Engineer: The target is the Brassica serine/threonine-protein kinase BSK, possibly just one domain of it.

Target sequence: MNLCRRKNKSTDSFEEWMEEVKDIQEVRKHGDQAFLEQDFETAIHCYSQFIDSRRTVYPSVYARRSLCYLFCNQPDRALYDGMIAQEVFPDWPTAFYLQSVALYIQIKYDHLILLIL

Starting nanobody, numbered sequentially like the target: QVQLVESGGGPVEAGGSLRLSCAASGRTFGGFRMAWFRQAPGKEREFLSVLLWGLGRTSIADSVKGRFTMSRDPAKITVYLQMNGLKPEDTAVYYCAADLSGSAGKGYSEEDYYDWGQGTQVTVSS

Predicted structure:
Amino acid sequence: MNLCRRKNKSTDSFEEWMEEVKDIQEVRKHGDQAFLEQDFETAIHCYSQFIDSRRTVYPSVYARRSLCYLFCNQPDRALYDGMIAQEVFPDWPTAFYLQSVALYIQIKYDHLILLIL
Amino acid sequence: QVQLVESGGGPVEAGGSLRLSCAASGRTFGGFRMAWFRQAPGKEREFLSVLLWGLGRTSIADSVKGRFTMSRDPAKITVYLQMNGLKPEDTAVYYCAADLSGSAGKGYSEEDYYDWGQGTQVTVSS
Repeated sequence: MNLCRRKNKSTDSFEEWMEEVKDIQEVRKHGDQAFLEQDFETAIHCYSQFIDSRRTVYPSVYARRSLCYLFCNQPDRALYDGMIAQEVFPDWPTAFYLQSVALYIQIKYDHLILLIL
Repeated sequence: QVQLVESGGGPVEAGGSLRLSCAASGRTFGGFRMAWFRQAPGKEREFLSVLLWGLGRTSIADSVKGRFTMSRDPAKITVYLQMNGLKPEDTAVYYCAADLSGSAGKGYSEEDYYDWGQGTQVTVSS
């Protein structure tokens, strides 16, 4: 039995785990601050880092990133995030609204392209 | 978490047609996008087609444009690759891939996809 290694690893692993949780929460917080400042590209980056670092789907983070994508004229990606938020929280009106806006923008762009061509 | 199961491969004569299917299980939709790749013996994996799941828009690689088309069935959470005018050089293992996270890439590279099927063999005889 490697009691010294187990004891040291357990203590180090807990401290490492706590730092990872703190770092992830700071990434989310940085994204929220960027969102409030209307720096939607930075917000997308932060929310994407948060999403990639978590196993659990947080529908609120997907909803905020969806809205950021709408402001950045990326309705395909906004639609996806709205669909994920709805999948996890099926009765959430915000998820339906975000998907509807994303679809509207895509249809409007299709009509504009046809008019120019 | 998604499981991708390809089917529809097999032997076919030159000039023939095949329709490959890839069913995505474990989700209520096919992610941000789904794609088809192929790998011929001794070659790198080649991009063939990508479909954005939302409205079903597709892009096809120039090398197979006009012969291959991609489509989906939202109810079955399945994408298809219709392959017409098959040639011996189309002989390869065909792979289905999914981008569930919405990666930043254009979707034309295998690095843009983390979920892959096991592949289905297509063998075109002359």

Analyst: Every structure and outcome here is computed rather than measured, with each mutation's effect inferred from how the predicted interface is rated.

Engineer: What do G31I and F32L do together in the nanobody's CDR1?

Analyst: Computed binding goes down. G31 only grazes the target's Y80, while F32 rests against its D76, R77 and Y80. The candidate has no reliable pose. Losing the broad aromatic ring or crowding the glycine's position could each be responsible.

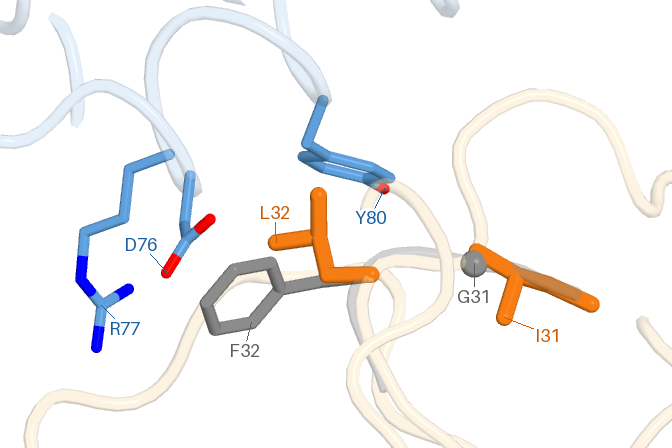
G31I and F32L overlaid on the earlier pose near target D76, R77 and Y80, with old side chains gray, new ones orange and target residues blue. Here and below, any dashes link polar atoms that lie close in one sampled model; some don't hold up in repeat predictions, and the text doesn't count them.

Engineer: What about G102N in CDR3?

Analyst: The predicted effect is positive, making this the current lead. Glycine offers only a backbone hydrogen bond to the target's R77. Asparagine keeps it, adds hydrogen bonds to R77 and D81, and packs against R77 and Y80. Its amide both donates and accepts, which probably suits these oppositely charged neighbours.

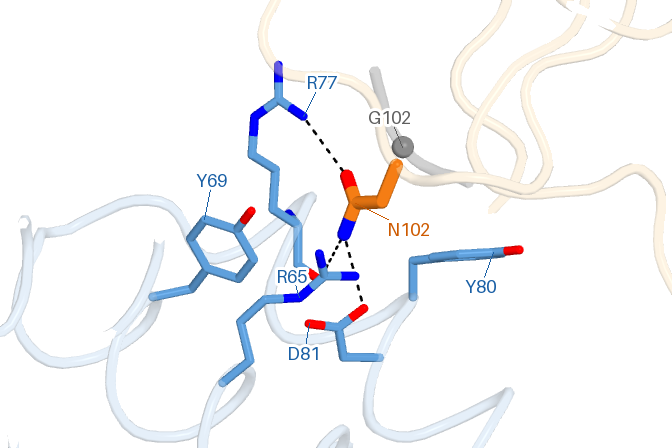
G102N with target R65, Y69, R77, Y80 and D81.

Engineer: And D99W, earlier in that loop?

Analyst: Computed binding falls sharply. D99 has no consistent contact with the target, yet with tryptophan the complex cannot be modelled reliably. Contacts don't explain this, though the aspartate may support the loop's shape.

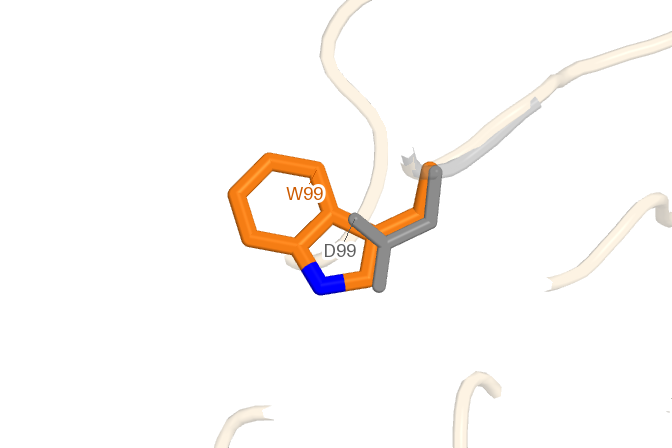
D99W overlaid on the earlier pose, with no target residue close enough to draw.

Engineer: How does D99M fare?

Analyst: Its predicted effect is negative. Methionine makes no lasting target contact either, and the nanobody sits differently. Both hydrophobic replacements lose ground, which fits a structural role for the small, charged aspartate.

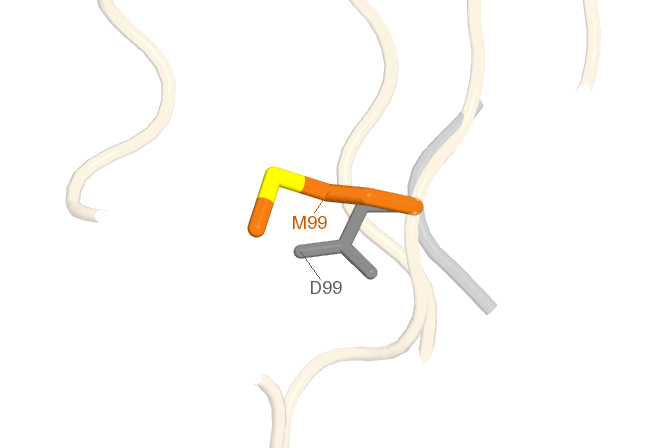
D99M with the old binder overlaid on the new pose and no target residue close enough to draw.

Engineer: What happens with S101H in CDR3?

Analyst: Computed binding is essentially unchanged. Serine lightly brushes the target's D52, R65 and Y80, and histidine finds no regular partner, so little seems to be lost or gained. S101 stays.

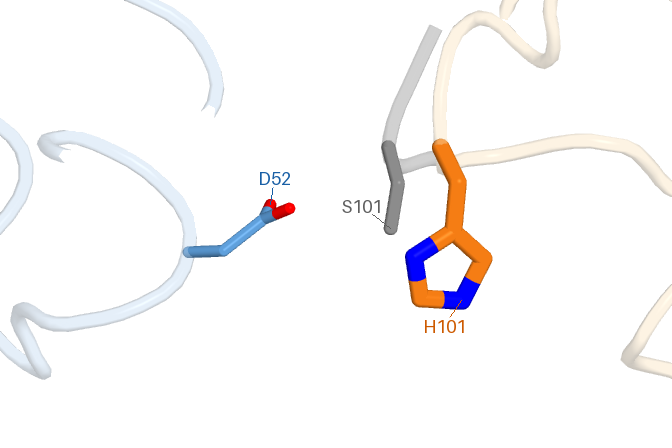
S101H beside target D52.

Engineer: What does N102P do?

Analyst: The predicted effect is strongly negative, and no dependable pose emerges. Proline lacks the amide that bonds to the target's R77 and D81, and it also constrains the backbone. Either could matter.

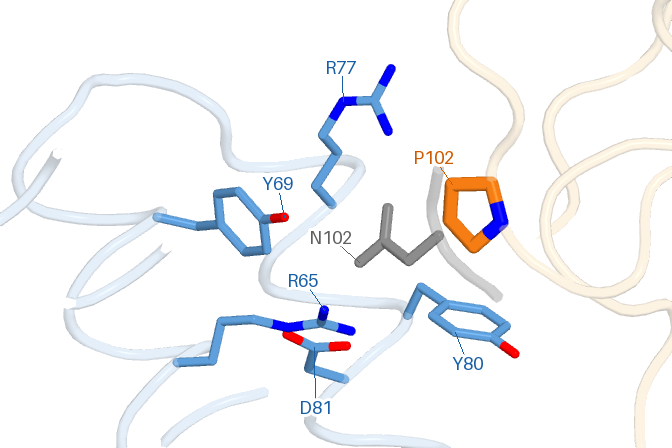
N102P with target R65, Y69, R77, Y80 and D81.

Engineer: And N102E?

Analyst: Computed binding drops steeply, leaving the pose uncertain. Glutamate might seem a partner for the target's R77, but it is longer than asparagine, cannot donate side-chain hydrogen bonds and would bring negative charge near D81.

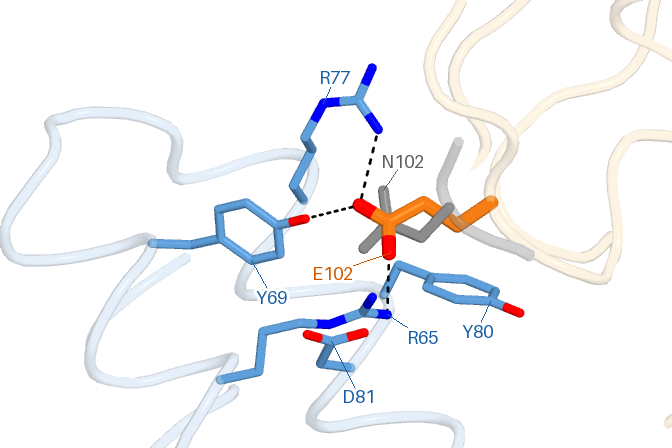
N102E with target R65, Y69, R77, Y80 and D81.

Engineer: Back in CDR1, what about F29V with F32M?

Analyst: The pair has a large negative predicted effect. In the current lead, F29 covers the target's Y80, M83 and I84, and F32 lies against D76, R77 and Y80. The candidate has no trustworthy pose. Smaller side chains may leave these surfaces poorly covered, but I can't separate the mutations.

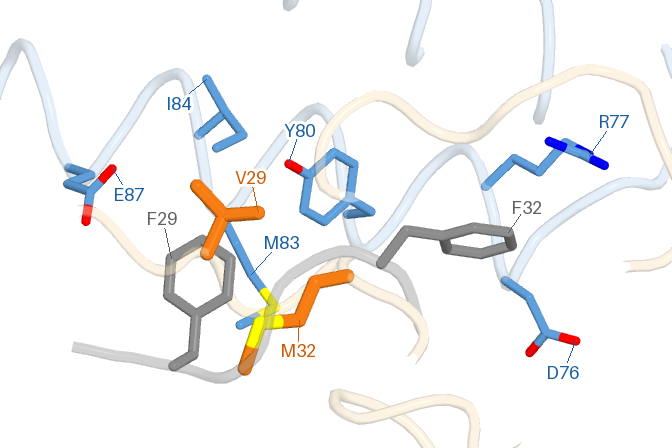
F29V and F32M overlaid on the earlier pose near target D76, R77, Y80, M83, I84 and E87.

Engineer: How about R57F in CDR2 with S103G in CDR3?

Analyst: Computed binding goes down, with no convincing placement on the target. Phenylalanine cannot keep R57's salt bridge to the target's D110. S103 bonds to R77 through its backbone, which glycine could make too flexible. Either mutation might account for the loss.

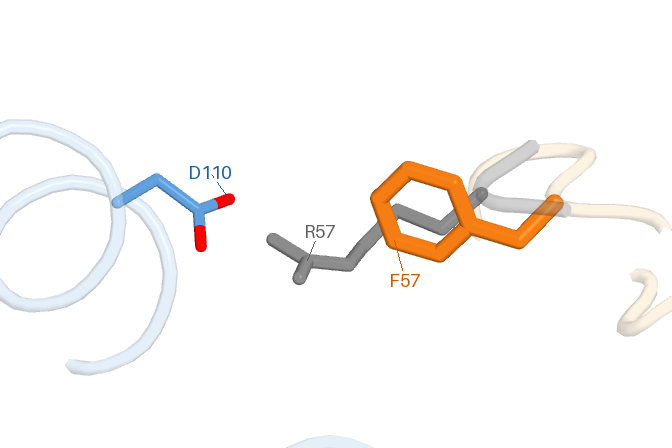
R57F beside target D110.

Engineer: What does G105D do in CDR3?

Analyst: The predicted effect is neutral, so G105 stays. Both residues make a backbone hydrogen bond to the target's R77, and the added carboxylate forms no salt bridge. Elsewhere, the nanobody's F29 gains packing against E87, without evident benefit.

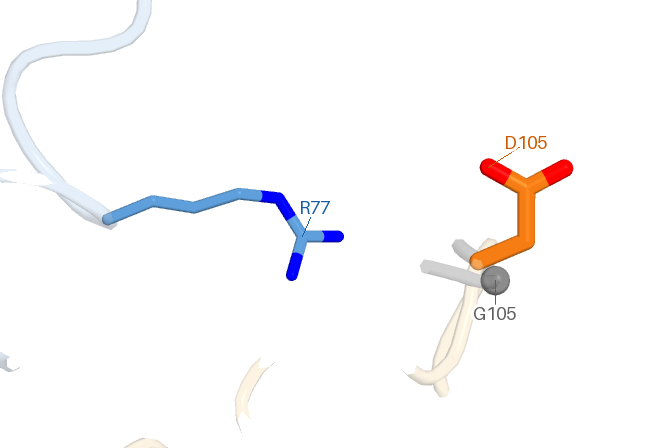
G105D beside target R77.

Engineer: What if the mutation is N102Y?

Analyst: Computed binding goes down a long way, and the pose is unreliable. Tyrosine can form hydrogen bonds, but its ring probably puts the hydroxyl too far out to replace asparagine's bonds to the target's R77 and D81.

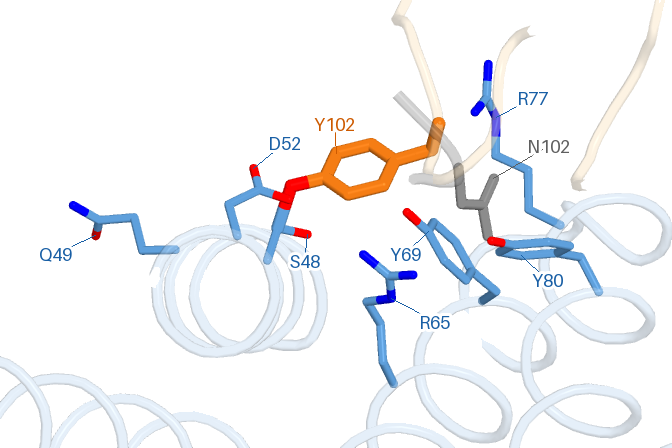
N102Y with target S48, Q49, D52, R65, Y69, R77 and Y80.

Engineer: And N102W?

Analyst: The predicted effect is heavily negative, again without a credible pose. The indole is probably too bulky for asparagine's place against the target's R77 and Y80.

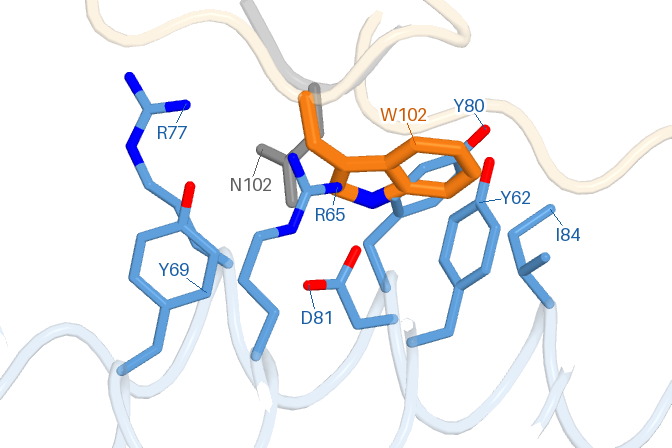
N102W overlaid on the earlier pose near target Y62, R65, Y69, R77, Y80, D81 and I84.

Engineer: What about N102L?

Analyst: Computed binding plunges, and the nanobody cannot be placed with confidence. Leucine is close to asparagine in size, but its side chain cannot hydrogen bond to the target's R77 or D81. Taken together, the candidates suggest that this site tolerates glycine and rewards a short, neutral, polar group.

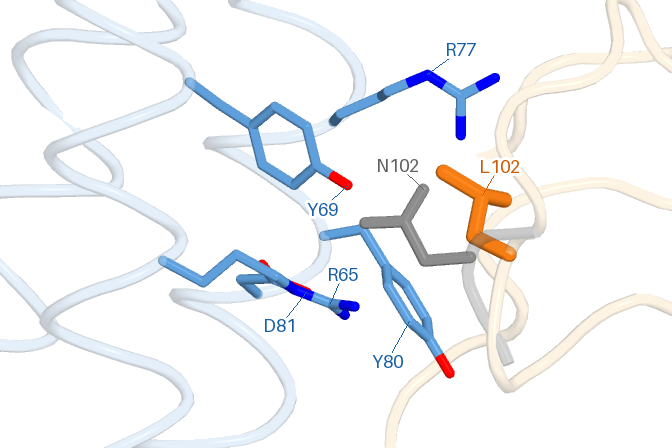
N102L with target R65, Y69, R77, Y80 and D81.

Engineer: How does F29M fare in CDR1?

Analyst: Computed binding goes up, and this becomes the current lead. Methionine covers the same target residues as phenylalanine, Y80, M83 and I84, and its flexibility may let the loops settle differently. The nanobody's T28 now packs against E87, while the backbones of S101 and N102 bond to R65 and Y69, respectively. Those of S103 and A104 lose their bonds to R77.

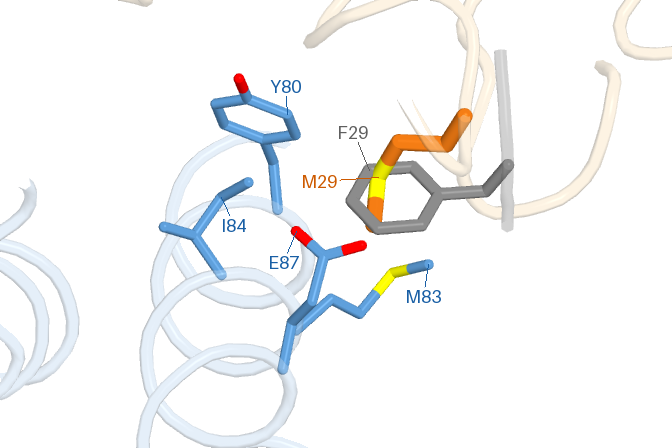
F29M with target Y80, M83, I84 and E87.

Engineer: What do S101R and A104N do together in CDR3?

Analyst: Their predicted effect is strongly negative. R101 keeps the backbone bond to the target's R65 and adds a salt bridge and a hydrogen bond with D52. N104 only skims R77, as alanine does, and grazes Y69. The nanobody's S103 regains its bond to R77, but T28 loses its packing on E87, and N102 its bond to Y69. The new bridge may come at the expense of the overall fit, though neither mutation is tested alone.

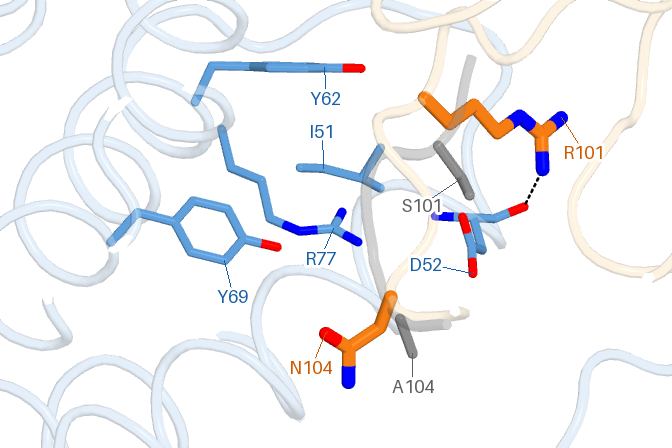
S101R and A104N with target I51, D52, Y62, Y69 and R77.

Engineer: And L52I in CDR2?

Analyst: Computed binding holds about level. Isoleucine sits against the target's D76 just as leucine does, so either shape seems acceptable, although the nanobody's T28 stops packing against E87. The current lead keeps L52.

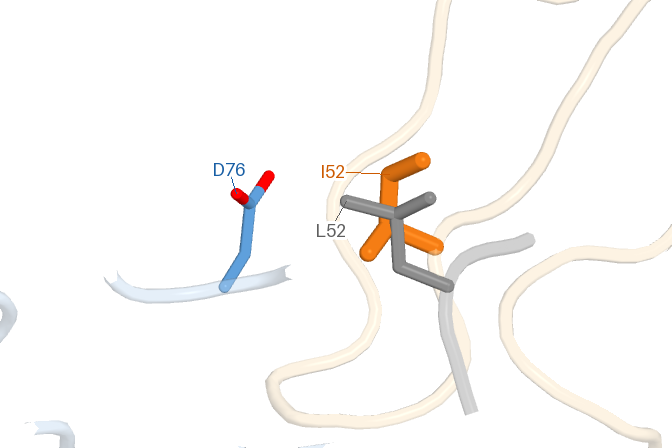
L52I beside target D76.

Engineer: What about L100F with A104N in CDR3?

Analyst: The predicted effect is positive, and the current lead takes both. L100's backbone bond to the target's Y80 gives way to a glancing contact from F100, while N104 makes a backbone bond to R77, which alanine hardly touches. In CDR1, the backbones of G30 and F32 gain bonds to Y80, and M29 extends its packing to E87. This suggests the loops seat better together, but neither mutation can be credited alone.

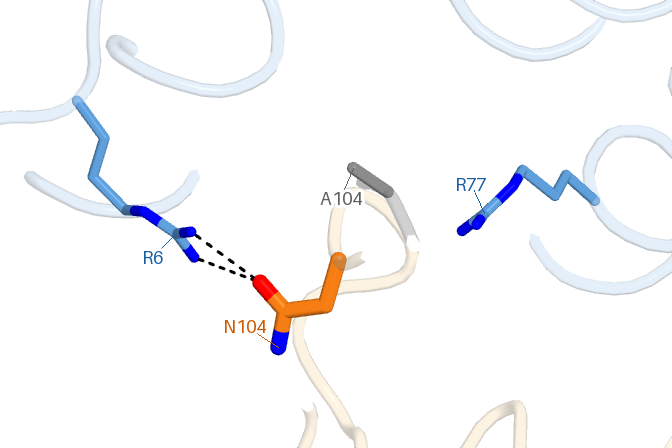
A104N with target R6 and R77.

Engineer: What does Y114D do in CDR3?

Analyst: Computed binding goes down substantially. Neither residue is in sustained contact with the target, yet the pose changes. Direct contacts offer no explanation, but the tyrosine ring may brace the loop.

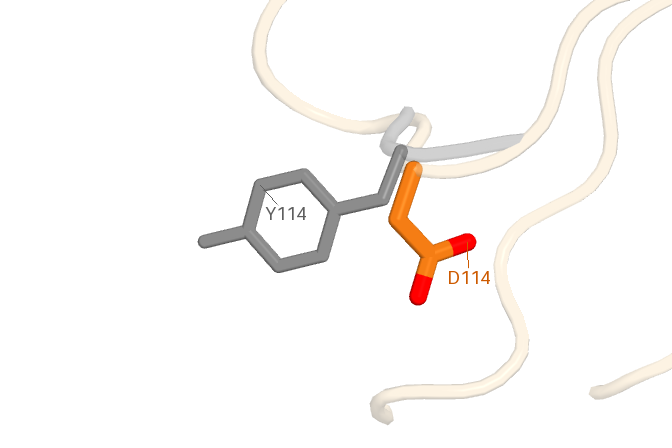
Y114D with the old binder overlaid on the new pose and no target residue close enough to draw.

Engineer: Which design comes out best overall?

Analyst: The one carrying F29M, L100F, G102N and A104N. Its computed binding is far above the starting nanobody's, and its interface is predicted with confidence.

Its sequence is: QVQLVESGGGPVEAGGSLRLSCAASGRTMGGFRMAWFRQAPGKEREFLSVLLWGLGRTSIADSVKGRFTMSRDPAKITVYLQMNGLKPEDTAVYYCAADFSNSNGKGYSEEDYYDWGQGTQVTVSS

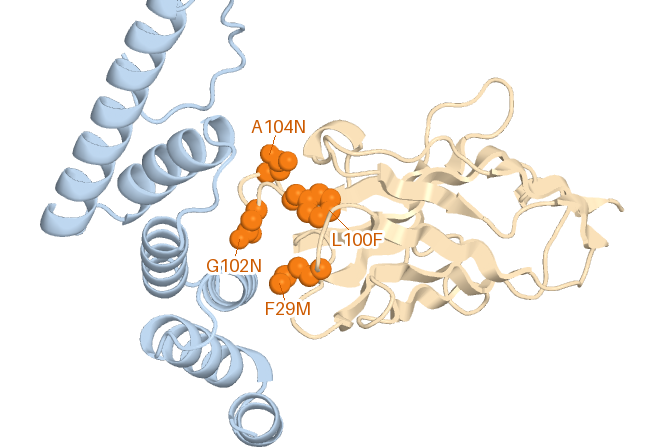
The whole final complex, with the target pale blue, the binder pale orange and side chains that differ from the start as orange spheres.

Engineer: So what does this target want from a binder?

Analyst: The predictions favor gripping the helical surface around the target's R77 and Y80. The clearest preference is for asparagine at binder position 102, bonding to R77 and D81. Position 29 suits a long hydrophobic side chain, with methionine preferred to phenylalanine over Y80, M83 and I84. F32 is worth keeping against D76, R77 and Y80, though it is only ever changed alongside another residue.

Around that core, the binder's T28 bonds to E87, W53 packs against Y80, L55 meets L103 and Q106, and leucine or isoleucine at 52 covers D76. Backbone hydrogen bonds from CDR1 to Y80 and from CDR3 to R65, Y69 and R77 complete the interface, with F100 and N104 favored as a pair.

The predictions argue against proline, glutamate, leucine or large aromatics at 102, hydrophobic replacements for D99, and aspartate in place of Y114. Those last two positions seem to matter without steadily touching the target, whereas a new salt bridge, like R101's, does not guarantee higher computed binding.